The target is large ribosomal subunit protein uL30.

Target sequence: MTEDAVARPIRATWRKSAIGYSEDMKATVASLGFRKLNQTRDLPDTPAVRGMLKKVDFLVAVDGEPWQPPTRSRYKIPRTRSKKKHTRGR

Starting nanobody (VHH), numbered sequentially along the chain: QVQLQESGGGSVQAGGSLTLSCAASGYTSNILAMGWFRQAPGKENEGVAAIWIEFNAPTYADSVKGRFTISRDNAKDTVYLRMNSLKPEDTAIYYCASYLPGTRYWRNANYWGQGTQVTVSS

Computed backbone of the complex, before any changes:
Amino acid sequence: MTEDAVARPIRATWRKSAIGYSEDMKATVASLGFRKLNQTRDLPDTPAVRGMLKKVDFLVAVDGEPWQPPTRSRYKIPRTRSKKKHTRGR
Amino acid sequence: QVQLQESGGGSVQAGGSLTLSCAASGYTSNILAMGWFRQAPGKENEGVAAIWIEFNAPTYADSVKGRFTISRDNAKDTVYLRMNSLKPEDTAIYYCASYLPGTRYWRNANYWGQGTQVTVSS
Repeated sequence: MTEDAVARPIRATWRKSAIGYSEDMKATVASLGFRKLNQTRDLPDTPAVRGMLKKVDFLVAVDGEPWQPPTRSRYKIPRTRSKKKHTRGR
Repeated sequence: QVQLQESGGGSVQAGGSLTLSCAASGYTSNILAMGWFRQAPGKENEGVAAIWIEFNAPTYADSVKGRFTISRDNAKDTVYLRMNSLKPEDTAIYYCASYLPGTRYWRNANYWGQGTQVTVSS
């Protein structure tokens, strides 16, 4: 329990690669100061940092909060190229 | 070891201004944040302001927002607390503190200064 919201750290870990995600998501992970997967960082508890963490909550886990990565990537267009691959599969 | 030295405390009239300084020395390369706590007579320590070094990101208690400004000299391991529009309820001993990796909470900050008295008269 903390009474000092002024400097209460948020401990967060980068769990899932941003490869295949938007440039905005990649930039957000970088702005949080993460340099490699599985790196844990202590971050300021500010509205700006909280907003960044919410934006990438499927890539970055926050200690003490449940983390539910998506079951599959949402940023790649689904492989509907089976129509194209079907026409090329000859 | 990190050593913290506060300065700038004193007495002022309500509405006045003071600037506190905190100089860090020793092994300072792991400091993540530096900040100020205060303790008024008969009250618990409360966080006042902190600045996160990597992000250059200040945070403030609601009671001081718009009146106090925390800043850092990037060339030195020194933080400042500019206190404007001071009120009698700002009277307290102000402590500088540093936060290092491995602690979750500022109340458990690794290093503390000895405190500087700020007194605001009506």

Nothing here has been measured, as all structures and effects on binding are predictions from a model.

With F55L/Y99F, the binder is predicted to grip the target worse than the starting design, which remains the baseline. In that design, F55 in CDR2 rests against target L32, L43 and P44, while Y99 in CDR3 touches target P9 and D42 and hydrogen-bonds to the latter. The mutant cannot be placed reliably on the target. Leucine may cover the hydrophobic patch less fully than phenylalanine, but the effects of the two mutations cannot be separated.

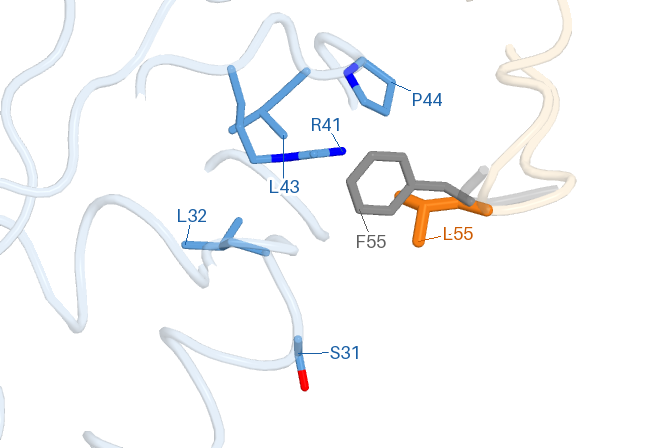
F55L overlaid on the baseline pose, with the old side chain gray, the new one orange and target S31, L32, R41, L43 and P44 blue. Throughout, dashed lines are the polar contacts of just the one model drawn; the text counts only contacts that most of the models share.

If the binder is given F55L/R107K, it is expected to bind the target worse. R107 in CDR3 forms salt bridges with target E3 and D4, and lysine keeps the charge but lacks the broad guanidinium group. Again no dependable pose emerges. F55L is common to both mutants and so comes under suspicion, though it is not tested alone.

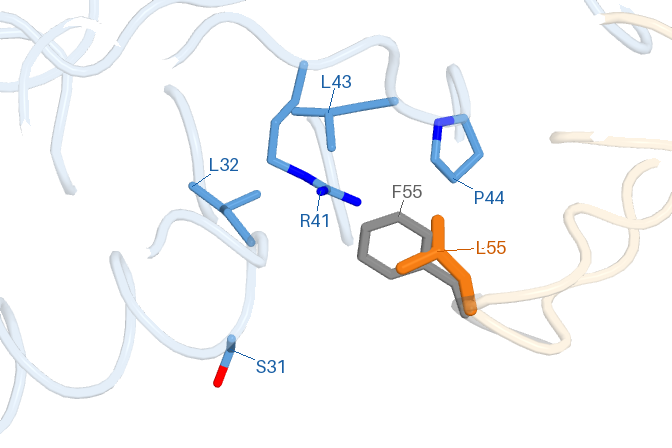
F55L overlaid on the baseline pose, beside target S31, L32, R41, L43 and P44.

Swapping in W52I is predicted to leave the nanobody a weaker binder. W52 in CDR2 spans target P9, D42, L43 and P44, and with isoleucine the binder's position becomes uncertain. This single mutation suggests that hydrophobicity alone is insufficient here: a short, branched side chain probably cannot replace a flat aromatic face.

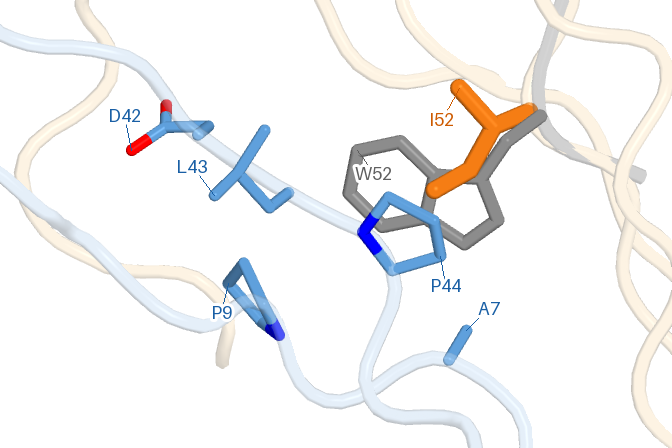
W52I overlaid on the baseline pose, near target A7, P9, D42, L43 and P44.

With W52I/F55V, the modelled grip on the target is worse. Both CDR2 rings that meet target L43 and P44 give way to smaller aliphatic groups, and no clear binding mode remains. Since W52I is unfavorable by itself, the result says little about valine at position 55.

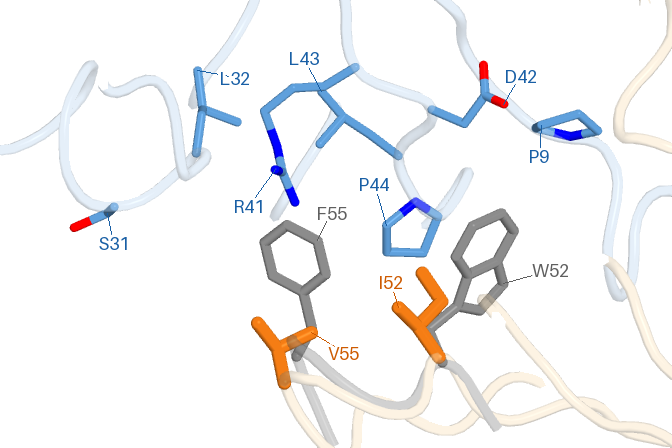
W52I/F55V overlaid on the baseline pose, with target P9, S31, L32 and R41 to P44.

Given Y99A/W106F, the binder is expected to bind worse. Alanine removes the CDR3 ring that lies against target P9 and D42. Phenylalanine shrinks W106, also in CDR3, and lacks the indole NH that may supply its hydrogen bond to the backbone of target A7. Either loss could matter, but the mutant's placement is too uncertain to tell.

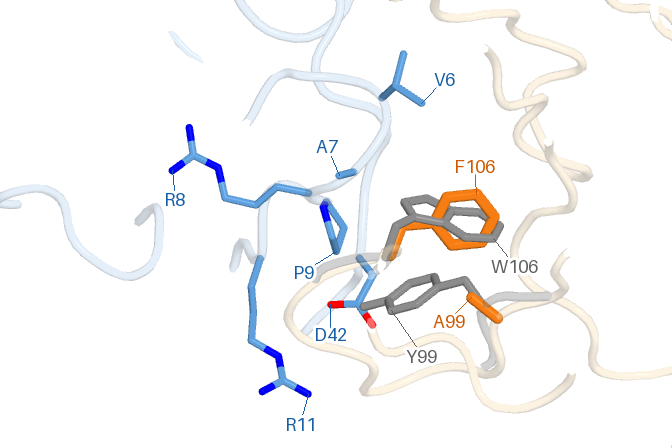
Y99A/W106F with target V6, A7, R8, P9, R11 and D42.

Swapping in T59H/T103E is predicted to weaken binding. T59 in CDR2 sits against target V6 and hydrogen-bonds to its backbone, whereas T103 in CDR3 only grazes target R11 and D42. The mutant has no trustworthy pose. Histidine might crowd the target backbone, or glutamate might be repelled by target D42.

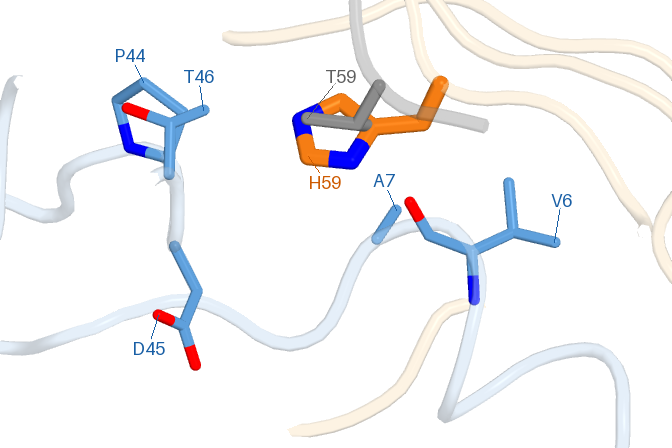
T59H with target V6, A7, P44, D45 and T46.

With W52F/Y99W, the binder is predicted to grip the target better, and this mutant becomes the baseline. F52 keeps an aromatic face on target P9, L43 and P44 and trades D42 for A7. W99 also meets target A7, giving up the tyrosine's contacts with P9 and D42. Elsewhere, binder A50 and A57 reach target V6 and P44, respectively, and the backbone of binder G102 hydrogen-bonds to target D42. The salt bridge from binder R104 to target D63 is lost, as is the hydrogen bond from binder W106 to target A7. The new contacts seem to outweigh these losses, although neither mutation can be credited alone.

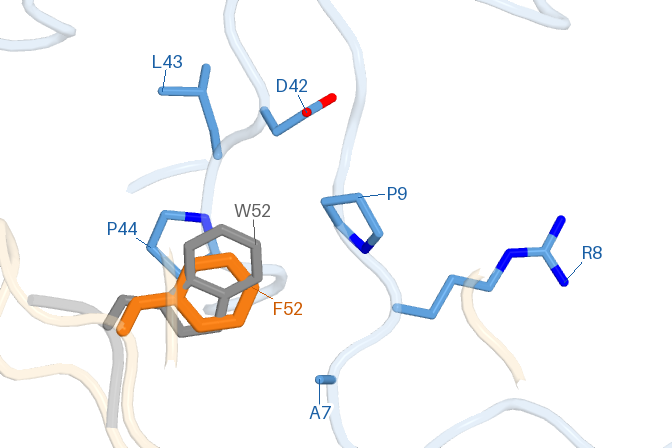
W52F with target A7, R8, P9, D42, L43 and P44.

If the binder is given W99L/R104F, it is expected to bind far better, and both CDR3 mutations are carried forward. The pose shifts, and L99 lies against target P9 where W99 met A7. R104 only brushes target R11 in the previous baseline, whereas F104 settles against both P9 and R11. Binder L32, F52 and T59 gain contacts with target P9, R8 and A7, respectively. Binder A50 and W106 stop packing against target A7, and binder T103 loses a backbone hydrogen bond to target R11. Removing a positive charge near a target arginine while enclosing the proline in nonpolar groups plausibly explains the pair's effect.

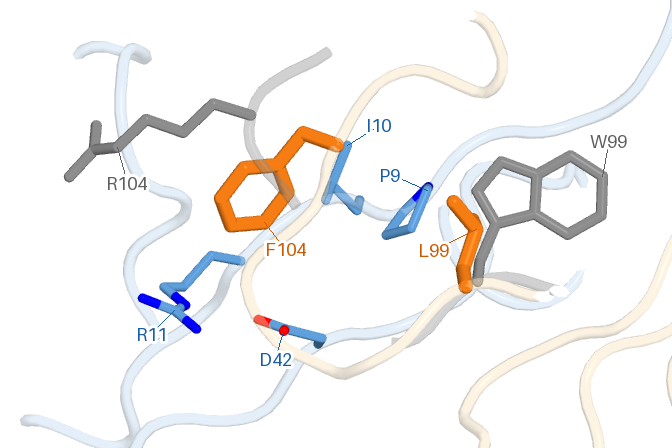
W99L/R104F with target P9, I10, R11 and D42, the previous binder overlaid on the new pose.

Swapping in L32W/Y105D is predicted to leave a far weaker binder. In the baseline, binder L32 in CDR1 touches target P9 and D42, and Y105 in CDR3 lies along target R8. The mutant finds no well-defined position. Tryptophan may be too large for the space around target P9, and aspartate, though opposite in charge to target R8, offers little packing surface.

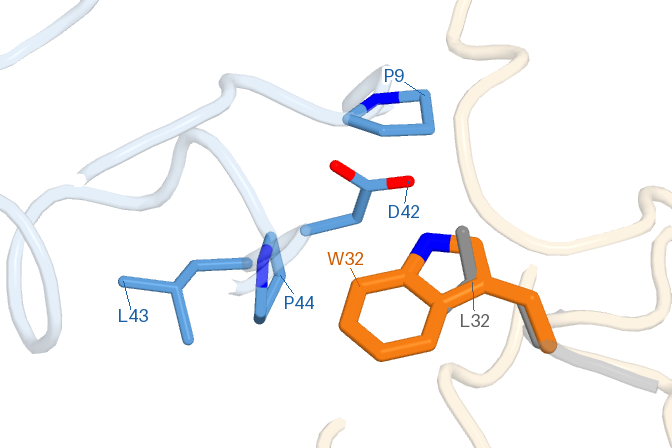
Binder L32W overlaid on the baseline pose, near target P9, D42, L43 and P44.

With A57M, the modelled grip improves, and the mutation joins the baseline. A57 in CDR2 scarcely reaches target P44, but methionine extends across P44, T46 and V49. Its long, flexible, nonpolar side chain probably covers surface that alanine leaves open. Binder F55 gives up its contact with target V49, and binder R107 gains one with target M1.

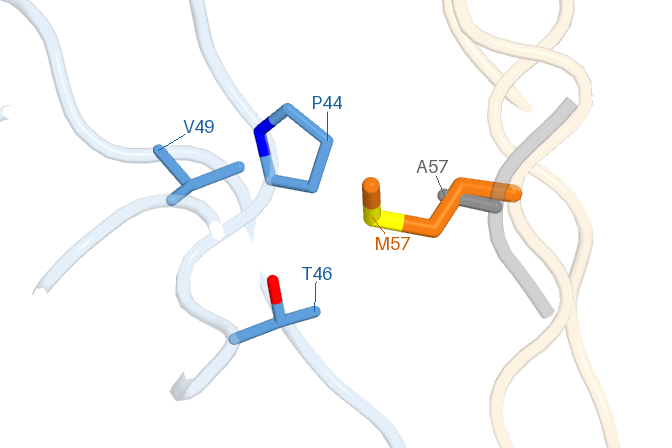
A57M with target P44, T46 and V49.

Given N56G/Y105R, the binder is expected to bind about as well as before, and the baseline is unchanged. Position 56 in CDR2 makes no lasting target contact as either residue. R105 exchanges the tyrosine's packing against target R8 for contact and a salt bridge with E3. Binder G47 gains a backbone hydrogen bond to target T2, but binder G102 loses its own to target D42, and packing is redistributed around binder F52, F55 and F104. The gains and losses appear to cancel.

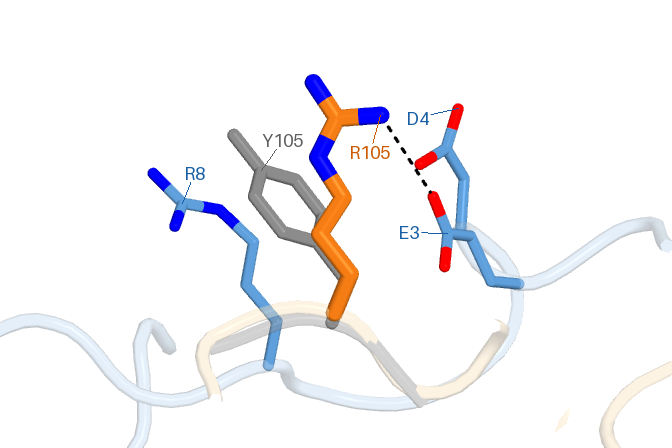
Y105R with target E3, D4 and R8.

Swapping in T59G/F104M is predicted to weaken binding. T59 now touches target A7 and hydrogen-bonds to its backbone, whereas glycine merely skims target V6. M104 retains contact with target P9, I10 and D42, but loses the contact with R11 and the backbone hydrogen bond to R8 that F104 makes in this baseline. Binder R107 also releases target M1. Both sites lose interactions, so both may contribute.

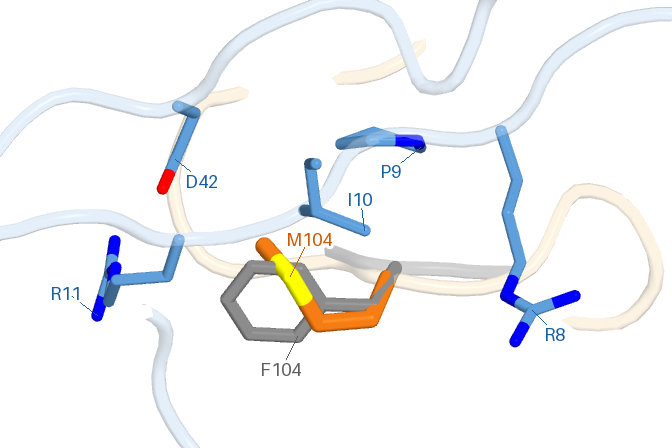
F104M with target R8, P9, I10, R11 and D42.

With G102L/F104V, the predicted grip is far worse. G102 in CDR3 hydrogen-bonds through its backbone to target D42, a close approach that a leucine side chain could obstruct. Valine is probably too short to cover target P9, I10, R11 and D42 as F104 does. Both explanations rest on the baseline, because the mutant cannot be positioned with confidence.

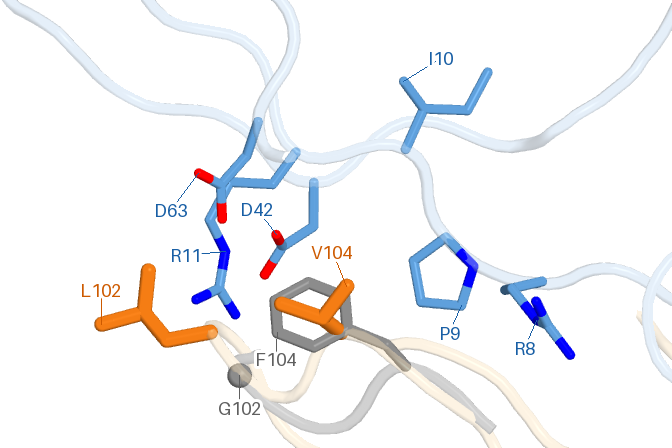
G102L/F104V with target R8, P9, I10, R11, D42 and D63.

If the binder is given A50L/Y105Q, it is expected to bind far worse. A50 in CDR2 already touches target V6 and Y105 lies against target R8, but the mutant's contacts cannot be reliably assigned. Because Y105 is replaced without evident cost in N56G/Y105R, crowding at position 50 is a plausible cause, although glutamine may also contribute.

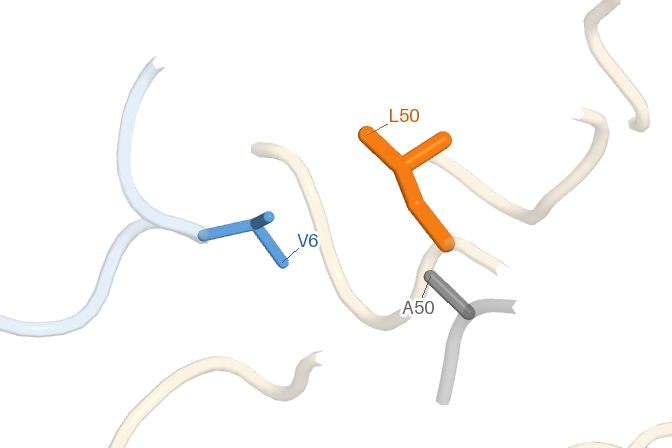
A50L with target V6.

Swapping in L32H/F52Y is predicted to leave a much weaker binder. Binder L32 contacts target P9 and D42, and binder F52 sits among target A7, R8, P9 and P44. No convincing arrangement emerges for the mutant. Both mutations would bring polar groups toward the proline, where burial without a hydrogen-bond partner could be costly.

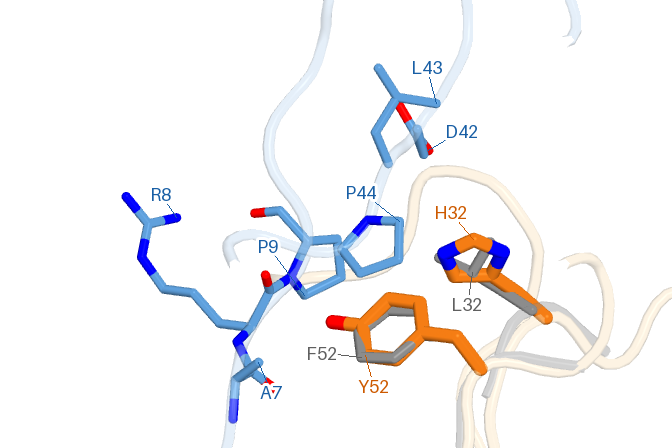
Binder L32H/F52Y overlaid on the baseline pose, with target A7, R8, P9, D42, L43 and P44.

With F55N/Y105I, the modelled grip is far worse. Asparagine puts a small polar amide where F55 covers target L32, L43 and P44, and isoleucine replaces the ring beside target R8. The mutant's pose is unresolved. The result is consistent with a preference for phenylalanine at position 55, though it does not isolate that position.

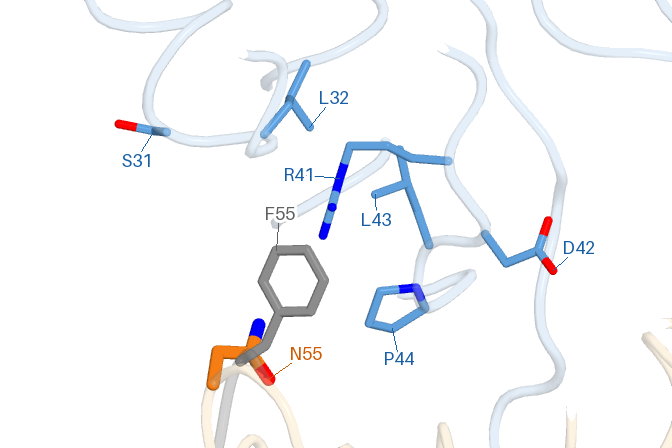
F55N overlaid on the baseline pose, near target S31, L32 and R41 to P44.

Given F52Y/F104D, the binder is expected to bind far worse. Tyrosine adds a hydroxyl to the ring that meets target A7, R8, P9 and P44. Aspartate removes the ring covering target P9, I10, R11 and D42, and any attraction to R11 may be offset by repulsion from D42. Without a reliable pose, the loss cannot be assigned to either mutation.

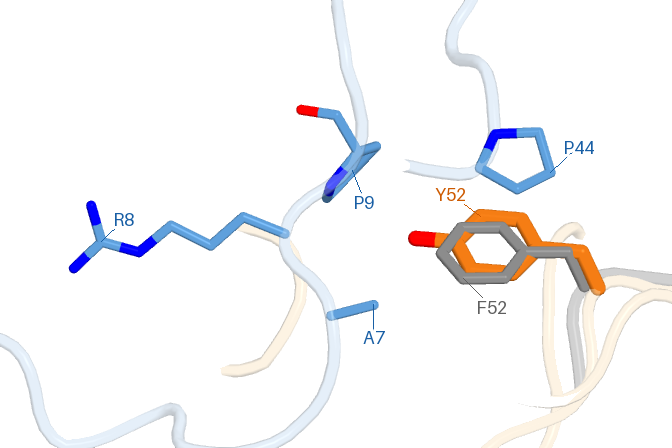
F52Y with target A7, R8, P9 and P44.

The best design overall carries W52F/A57M/Y99L/R104F relative to the start. It is predicted to bind far better than the starting nanobody, and its interface is modelled with confidence.

Final sequence: QVQLQESGGGSVQAGGSLTLSCAASGYTSNILAMGWFRQAPGKENEGVAAIFIEFNMPTYADSVKGRFTISRDNAKDTVYLRMNSLKPEDTAIYYCASLLPGTFYWRNANYWGQGTQVTVSS

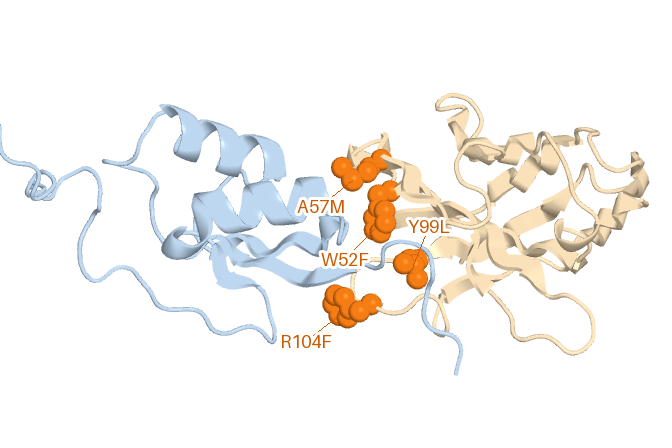
The final complex, with the target pale blue, the binder pale orange and the side chains of W52F/A57M/Y99L/R104F as orange spheres.

The predictions favor a binder that covers two neighboring target patches with nonpolar side chains. Target P9 is enclosed by binder L32, F52, L99 and F104, with leucine suiting positions 32 and 99 and phenylalanine suiting 52 and 104. Around target P44, binder F55 lays a ring over target L32 and L43, and the long side chain of binder M57 reaches target T46 and V49. Polar contacts complete the interface: binder E54 pairs with target R41, binder T59 and W106 hydrogen-bond to the backbone of target A7, and the backbones of binder G102 and F104 bond to target D42 and R8, respectively.

On the binder, the predictions argue against added bulk at positions 32, 50 and 102, replacement of T59, loss of the rings at 52, 55 and 104, and polar or charged groups at 32, 52, 55 and 104. Only W52I and A57M are tested singly, so the remaining preferences are inferred from paired mutations.